Nanobody variants against a DUF4916 protein from Aeromicrobium piscarium

Target, the DUF4916 domain-containing protein: MSPSSSPKWASETVTLLSAADWRWAQDHLPILCVDVLPIATIDGQRHIGLIEREHPEGTMVWCHLGGRVWRGETIAEAIRRHLNETLSGAEVHVPDEPQPQLVMQWFPERRDGLTHSGVDPRKHAVALCFVLPVAPAACVSDGGEGLKFRWFAAGDEKRVPLWRGTDSMIDALAL

Starting nanobody (VHH): EVQLVESGGGVVQPGGSLRLSCVASRISVSGAIMAWYRQTPGNQRDWLATIDSDDDLYYADSVKGRFTVSRDNAKNTVYLQMNSLRPEDTALYYCRDWNIDYWGQGTLVTVSS

Backbone model:
Amino acid sequence: MSPSSSPKWASETVTLLSAADWRWAQDHLPILCVDVLPIATIDGQRHIGLIEREHPEGTMVWCHLGGRVWRGETIAEAIRRHLNETLSGAEVHVPDEPQPQLVMQWFPERRDGLTHSGVDPRKHAVALCFVLPVAPAACVSDGGEGLKFRWFAAGDEKRVPLWRGTDSMIDALAL
Amino acid sequence: EVQLVESGGGVVQPGGSLRLSCVASRISVSGAIMAWYRQTPGNQRDWLATIDSDDDLYYADSVKGRFTVSRDNAKNTVYLQMNSLRPEDTALYYCRDWNIDYWGQGTLVTVSS
């Protein structure tokens, strides 16, 4: 793939921001994200998949999967990328034009009066939220550069610290 | 190109002090969530301290009372003042822009007895 003298839009399919531009974007724009809750049935019981993440104050919490959509990605491509980055070897069917079951917003500070919102100290994000069946044996990764992933039997997530708003997402999705 | 450049590491006796600097280029430390970590060989990076967007300060229990994080917006620099150093503080120290998950190259601190 070697574009030459073509129009700018014709030569680009997916564009990554430089670190400086990404910092600028987070500071000045709402950011489009896809947020994903993997589900599986294990021993006849529904489980929700979560990843362990660090808050800026050093505490460890469990969180949904996901992140930003790159310019030029379809929603399906963004979902697949985030799942692949987090769940090595997972087989997940993602429709070509998936529709979100929920839209959440994430703000640098808590916003009272909203049911479908959470806190992300880095940015204002608008997130398309998806529940996706994932084969449970393929999702356990102990090594590499991956985040810690764990299956929680439905309801057990209430016994661990969650990223502020992941609980609201789980409740809104009636899982 | 964004850079975070740590400096001020070196060799110091137990009980001594060092001040680490993290100079940022092409991004501003003002209003950013900036953090310090350290790493010993074969281990994960350990979080030490954070200065958040409102200048609130957070410390790991292992360094609370001995280490102080601060920033100087005019110099685009974040500092880690380390006092009462112990041999277990020997590590490679990293500065991180938490907003974009960007890491510096690190500066080595050796506390030798």

The site on the target comprised a helical patch (A19, A20, W22, R23, Q26), an acidic stretch running from E54 through H55, P56 and E57 to G58, and the loop residues E109, P121 and R122. The nanobody's CDR1 and CDR3 met both the helix and the region around target P56, while CDR2 and framework residues Y37 and W47 lay along the acidic stretch.

Every structure here, and every gain, loss or tie, was estimated by computation and not measured. Numbering is sequential along each chain and follows no antibody scheme. Residues are the nanobody's unless assigned to the target. Each variant was made from the incumbent, the best design up to that point.

1. S28P and A32S changed CDR1, and D97E changed CDR3. All three old residues faced target R23: S28 made a backbone hydrogen bond, A32 grazed it, and D97 formed a salt bridge. In this variant, the predicted bond with the target was far weaker than in the incumbent. No reliable pose emerged. Proline restricts the backbone and may have distorted CDR1, though the changes could not be judged separately.

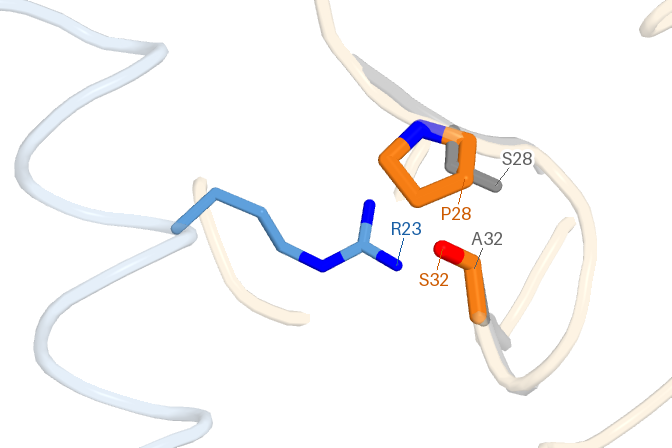
S28P and A32S near target R23, overlaid on the incumbent's pose, with old side chains gray, new ones orange and target residues blue. These views use one predicted model apiece and draw its polar contacts as dashes; only those that persist from model to model count as bonds in the text.

2. R26H, G31L and A32T altered CDR1 residues at the edge of the contact, R26 brushing target A20 and the other two target R23. The variant was predicted to be by far the weaker binder, and it could not be placed with confidence. Such light contacts explained little, but larger side chains at 31 and 32 may have crowded the loop.

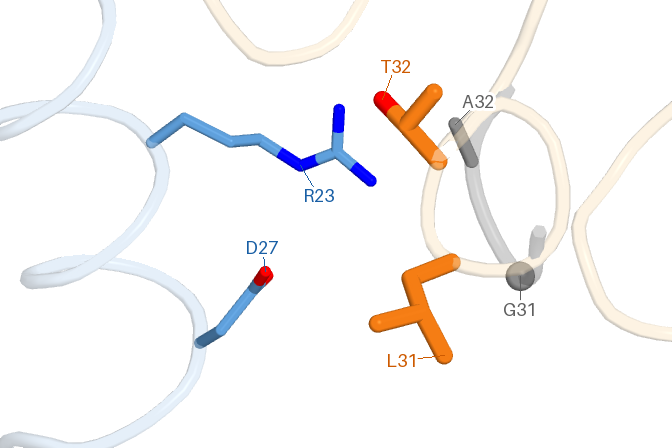
G31L and A32T with target R23 and D27, overlaid on the incumbent's pose.

3. S28N and I33S in CDR1 were combined with N99S in CDR3. S28 and N99 made backbone hydrogen bonds to target R23 and Q26, respectively, and I33 rested on target P56 and P121. Relative to the incumbent, the modelled variant probably bound far worse. Its pose was uncertain. Backbone bonds can survive a substitution, so the loss of isoleucine's nonpolar surface against two prolines was one plausible cause.

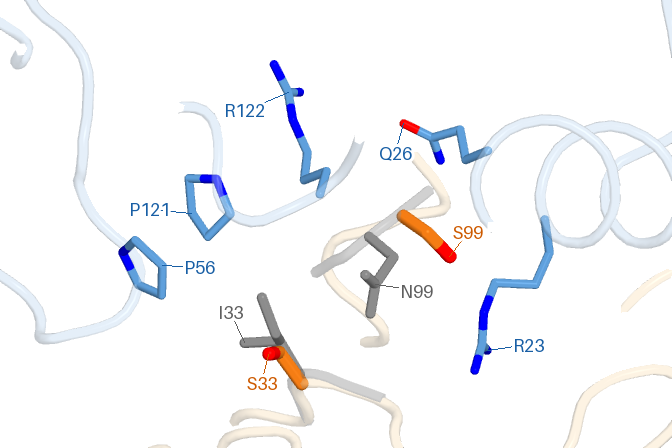
N99S and I33S with target R23, Q26, P56, P121 and R122, overlaid on the incumbent's pose.

4. D52F and Y58S changed CDR2, and I100V changed CDR3. D52 had no stable contact, Y58 lay against target E57, and I100 sat on target A19, W22 and R23. With these changes, the nanobody was expected to grip the target more tightly, and the variant became the incumbent.

F52 covered target P56, E57 and P121, S58 stayed against target E57 and hydrogen-bonded to its backbone, and V100 kept isoleucine's partners. Elsewhere, S30 gained a backbone hydrogen bond to target R23, while D97 lost its salt bridge. I33 reached target R122, and W98 traded target P121 and R122 for target E54. Replacing a carboxylate near an acidic stretch with a ring that packs well on prolines plausibly helped, although no change was tested alone.

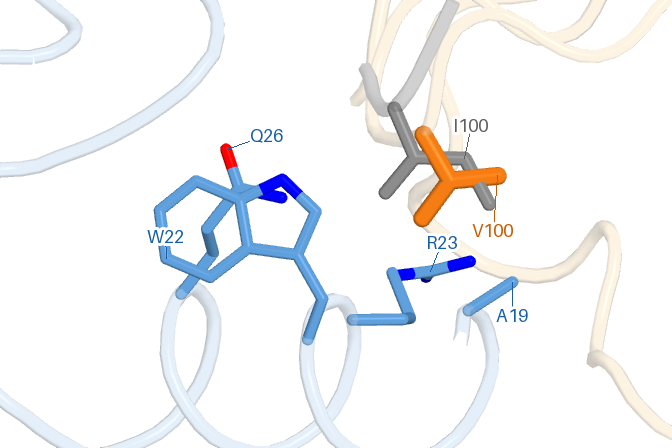
I100V with target A19, W22, R23 and Q26.

5. S28E, F52N and R96K touched all three CDRs. S28 bonded through its backbone to target R23, F52 covered target P56, E57 and P121, and R96 formed a salt bridge with target E54. Computed binding strength seemed far lower than for the incumbent, with no dependable pose. Asparagine lacks the ring's nonpolar face, and lysine keeps arginine's charge but has less reach and fewer hydrogen-bond donors. Either could have mattered.

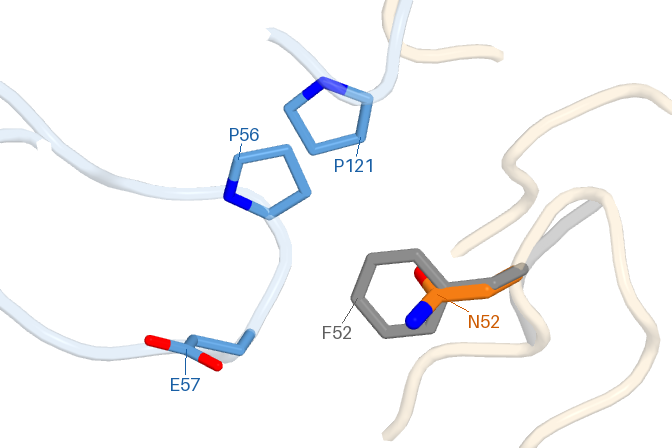
F52N with target P56, E57 and P121, overlaid on the incumbent's pose.

6. S30L, F52G and R96V replaced a CDR1 backbone partner of target R23, the ring on target P56, E57 and P121, and the arginine paired with target E54. The predicted bond with the target was much weaker than in the incumbent. The model settled on no convincing arrangement, perhaps because glycine left the prolines uncovered and valine could not pair with a carboxylate.

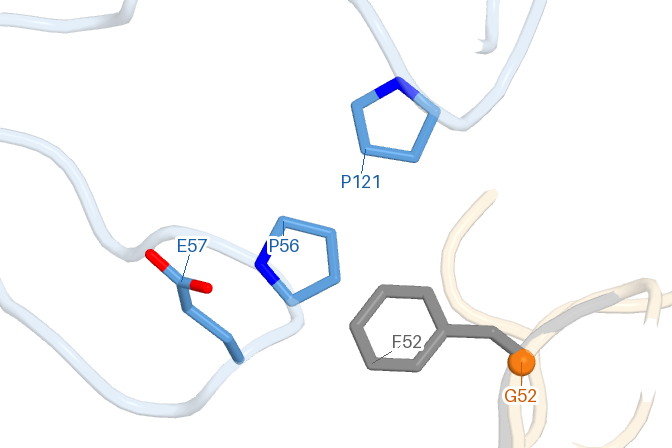
F52G with target P56, E57 and P121, overlaid on the incumbent's pose.

7. S28W enlarged a residue whose backbone bonded to target R23, and F52V shrank the one covering target P56, E57 and P121. The variant was computed to be much the weaker binder. W28 kept the backbone bond, but V52 made no lasting contact. D56 came close to the like-charged target E57, while D54 moved away from target E109. The lost packing suggested that position 52 needed size as well as nonpolar character, though W28 may also have cost something.

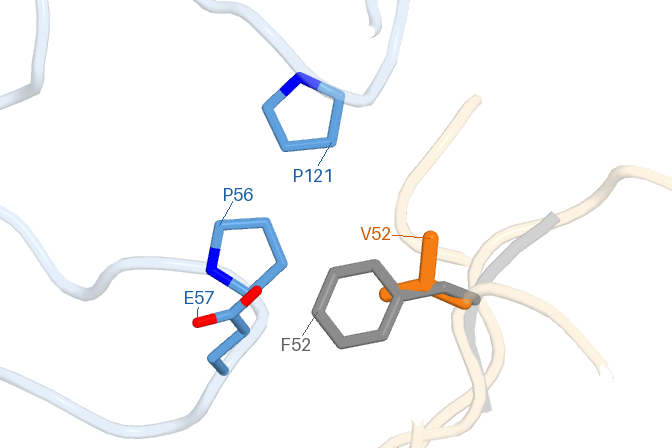
F52V with target P56, E57 and P121.

8. I27L in CDR1 accompanied R96K and W98Q in CDR3. I27 leaned on target R23, R96 paired with target E54, and W98 lay across target E54, H55 and P56. Relative to the incumbent, the variant was predicted to bind far worse. No trustworthy pose was found. Glutamine offers much less surface than tryptophan, and changing both CDR3 residues may have loosened the hold around target E54.

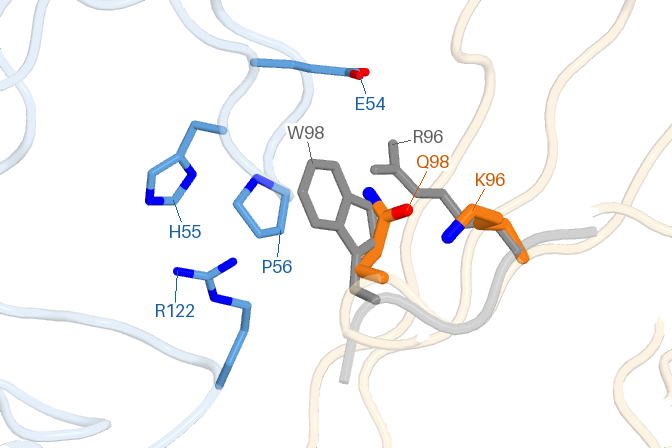
W98Q and R96K with target E54, H55, P56 and R122, overlaid on the incumbent's pose.

9. I33L and W98Y were conservative changes to residues resting on target P121 and R122 (I33) and on target E54, H55 and P56 (W98). Once they were made, the nanobody was expected to grip far more loosely than the incumbent. L33 kept its partners and added target P56, and D97 regained its salt bridge to target R23. Y98, however, touched only target P56, suggesting that a single ring could not span what tryptophan had. A cost from leucine's different shape was not excluded.

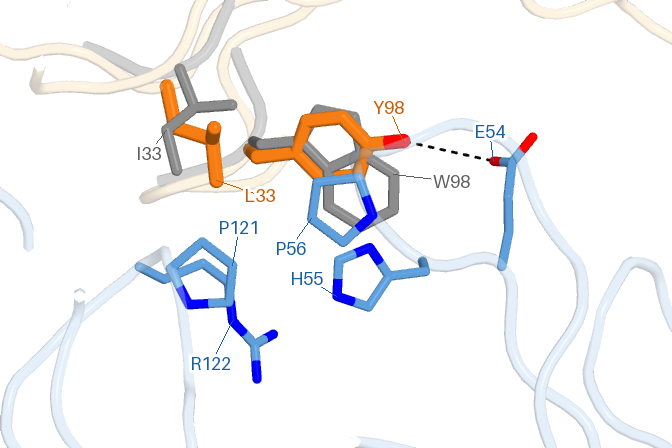
W98Y and I33L with target E54, H55, P56, P121 and R122.

10. G31L added a side chain where CDR1 skimmed target R23, and R96V removed the charge paired with target E54. Predicted binding strength seemed far below the incumbent's, and the pose was unresolved. Both changes had appeared separately in other poorly rated variants, so loop crowding and the missing salt bridge remained equally reasonable explanations.

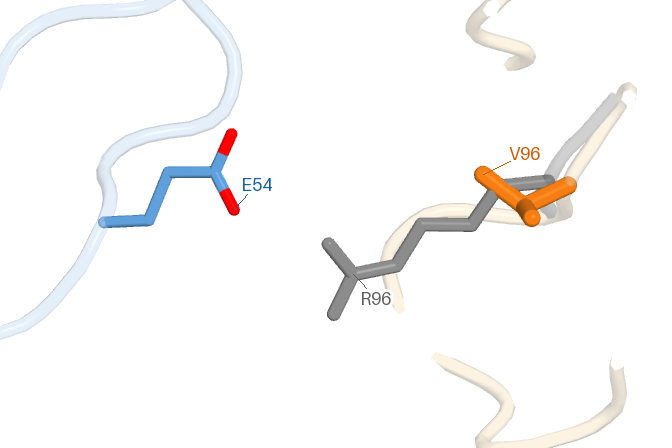
R96V with target E54, overlaid on the incumbent's pose.

11. G31E altered the same glycine beside target R23. T50L replaced a CDR2 threonine that lay against target P56 and hydrogen-bonded to its backbone. In this variant, the computed bond with the target was far weaker, and no credible pose was obtained. Leucine is bulkier than threonine and has no hydroxyl to offer, while glutamate may have cost CDR1 the flexibility of glycine.

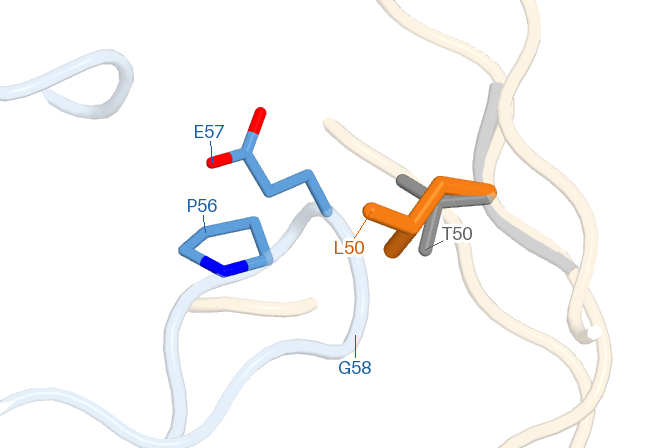
T50L with target P56, E57 and G58, overlaid on the incumbent's pose.

12. D56S and S58A changed CDR2, and V100I restored the original CDR3 residue. D56 had no consistent partner, S58 touched target E57 and bonded to its backbone, and V100 sat on target A19, W22 and R23. The variant was predicted to be neither appreciably stronger nor weaker, so the incumbent stayed. S56 remained unengaged, A58 kept the packing without the hydrogen bond, I100 met the same residues, and D97 again paired with target R23. Either these positions tolerated modest changes or small effects cancelled.

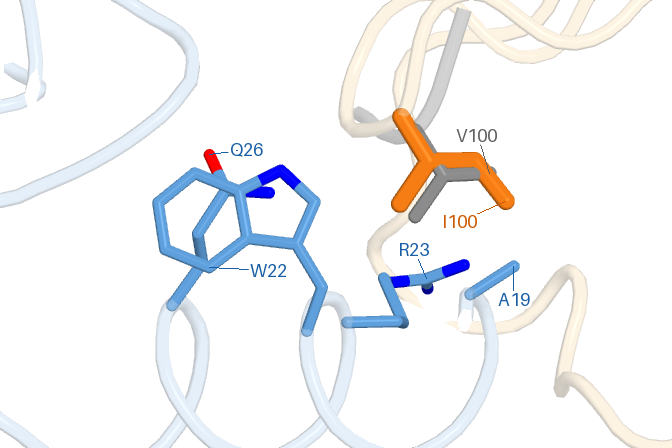
V100I with target A19, W22, R23 and Q26.

13. S30R and A32G changed CDR1, and D56R changed CDR2. S30 bonded through its backbone to target R23, A32 only grazed that residue, and D56 had no regular contact. Relative to the incumbent, the modelled variant probably bound better, and it took over as incumbent. R30 and G32 preserved the old contacts, while R56 formed a salt bridge with target E57. Reversing a charge beside the acidic stretch was the likeliest benefit, though it was not isolated.

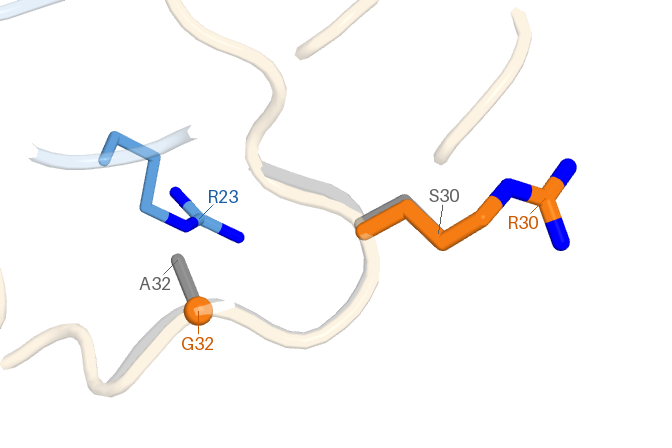
S30R and A32G with target R23.

14. I27L and G32P changed CDR1 residues that respectively leaned on and brushed target R23, and R56A removed the partner of target E57. With these changes, the nanobody was expected to grip more loosely than the incumbent. L27 lay against target A20 and R23, and P32 pressed on target R23, but A56 engaged nothing. The added packing apparently did not make up for the salt bridge, although proline may also have strained the loop.

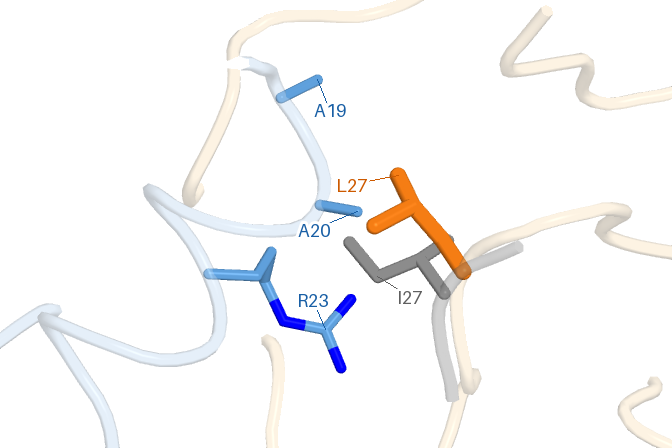
I27L with target A19, A20 and R23.

15. I33Y and V100Y put aromatic rings in place of branched side chains, I33 on target P121 and R122 and V100 on target A19, W22 and R23. Computed binding strength seemed far lower than for the incumbent. The complex could not be modelled reliably, possibly because tyrosine was too large for one or both spaces.

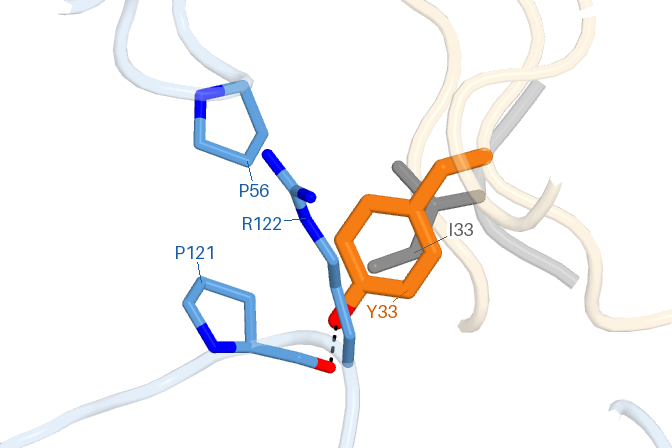
I33Y with target P56, P121 and R122.

16. R96Y and V100Y changed the CDR3 residues that paired with target E54 and sat on the target helix, respectively. The predicted bond with the target was much weaker than in the incumbent, and the pose remained in doubt. Tyrosine could not supply a positive charge at 96, and at 100 it may have overfilled a space that accepted valine or isoleucine.

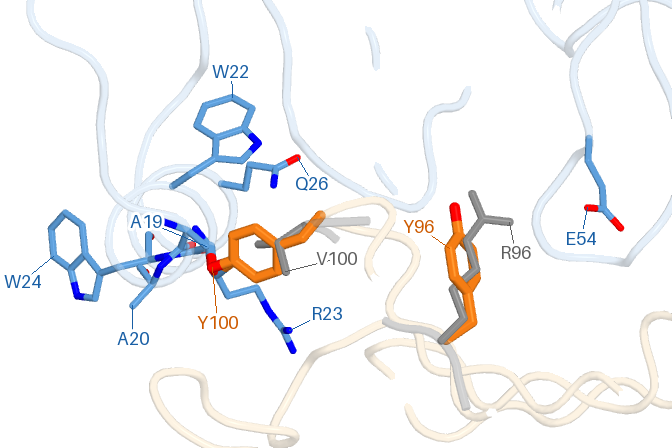
V100Y and R96Y with target A19, A20, W22, R23, W24, Q26 and E54.

17. M34K replaced a CDR1 residue with no stable target contact, and D54E lengthened a CDR2 side chain lying near the like-charged target E109. The variant was predicted to be the stronger binder and became the incumbent. The nanobody's E54 stayed close to target E109, and K34 brought a positive charge near target R23. Both pairings are nominally repulsive, so the contacts did not explain the gain.

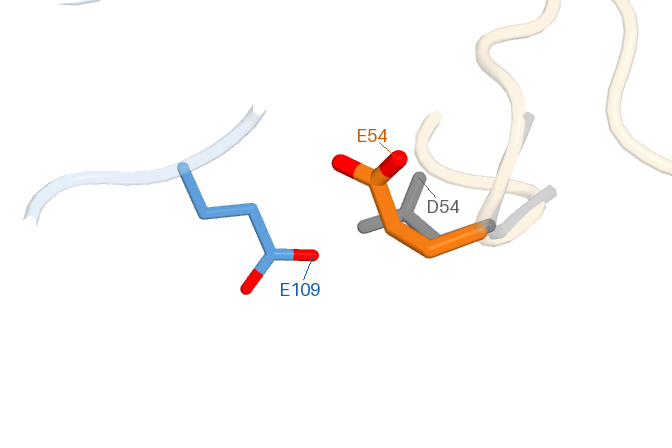
D54E with target E109.

Variant 17 was the best design overall, with a confidently modelled interface and predicted binding far better than the starting nanobody's. It carried D52F, Y58S and I100V from variant 4, S30R, A32G and D56R from variant 13, and M34K and D54E.

Its sequence: EVQLVESGGGVVQPGGSLRLSCVASRISVRGGIKAWYRQTPGNQRDWLATIFSEDRLSYADSVKGRFTVSRDNAKNTVYLQMNSLRPEDTALYYCRDWNVDYWGQGTLVTVSS

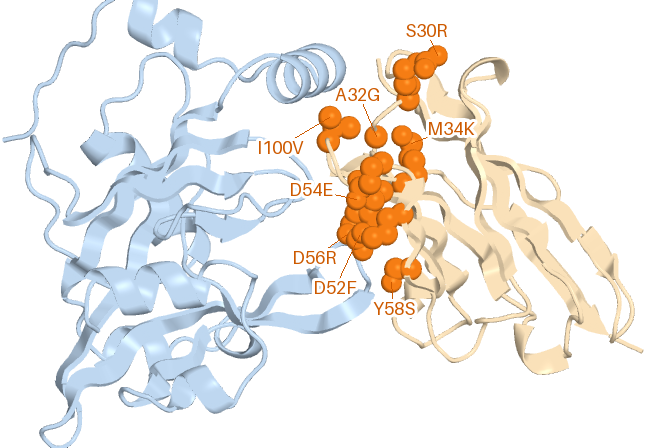
The whole final complex, with the target pale blue, the nanobody pale orange and side chains that differ from the start as orange spheres.

The predictions favored a binder that covered the target's prolines and complemented its acidic stretch. That meant large aromatics at F52, on target P56, E57 and P121, and at W98, on target E54, H55 and P56. It also meant arginines at 96 and 56, paired with target E54 and E57. Branched I33 rested on target P121 and R122, and small, polar T50 bonded to the backbone of target P56. Framework Y37 and W47 supported this side of the interface but were never varied.

On the target helix, the predictions favored a compact aliphatic residue at 100, either valine or isoleucine, with backbone hydrogen bonds from 28 and 30 to target R23 and from 99 to target Q26. The salt bridge from D97 and the hydrogen bond from S58 appeared dispensable.

The predictions disfavored variants that shrank F52 or W98, replaced R96 even with lysine, removed R56, substituted G31 or I33, or put leucine at 50 or tyrosine at 100. Because changes always came in groups, these preferences were inferred from combinations and were not established for any single position.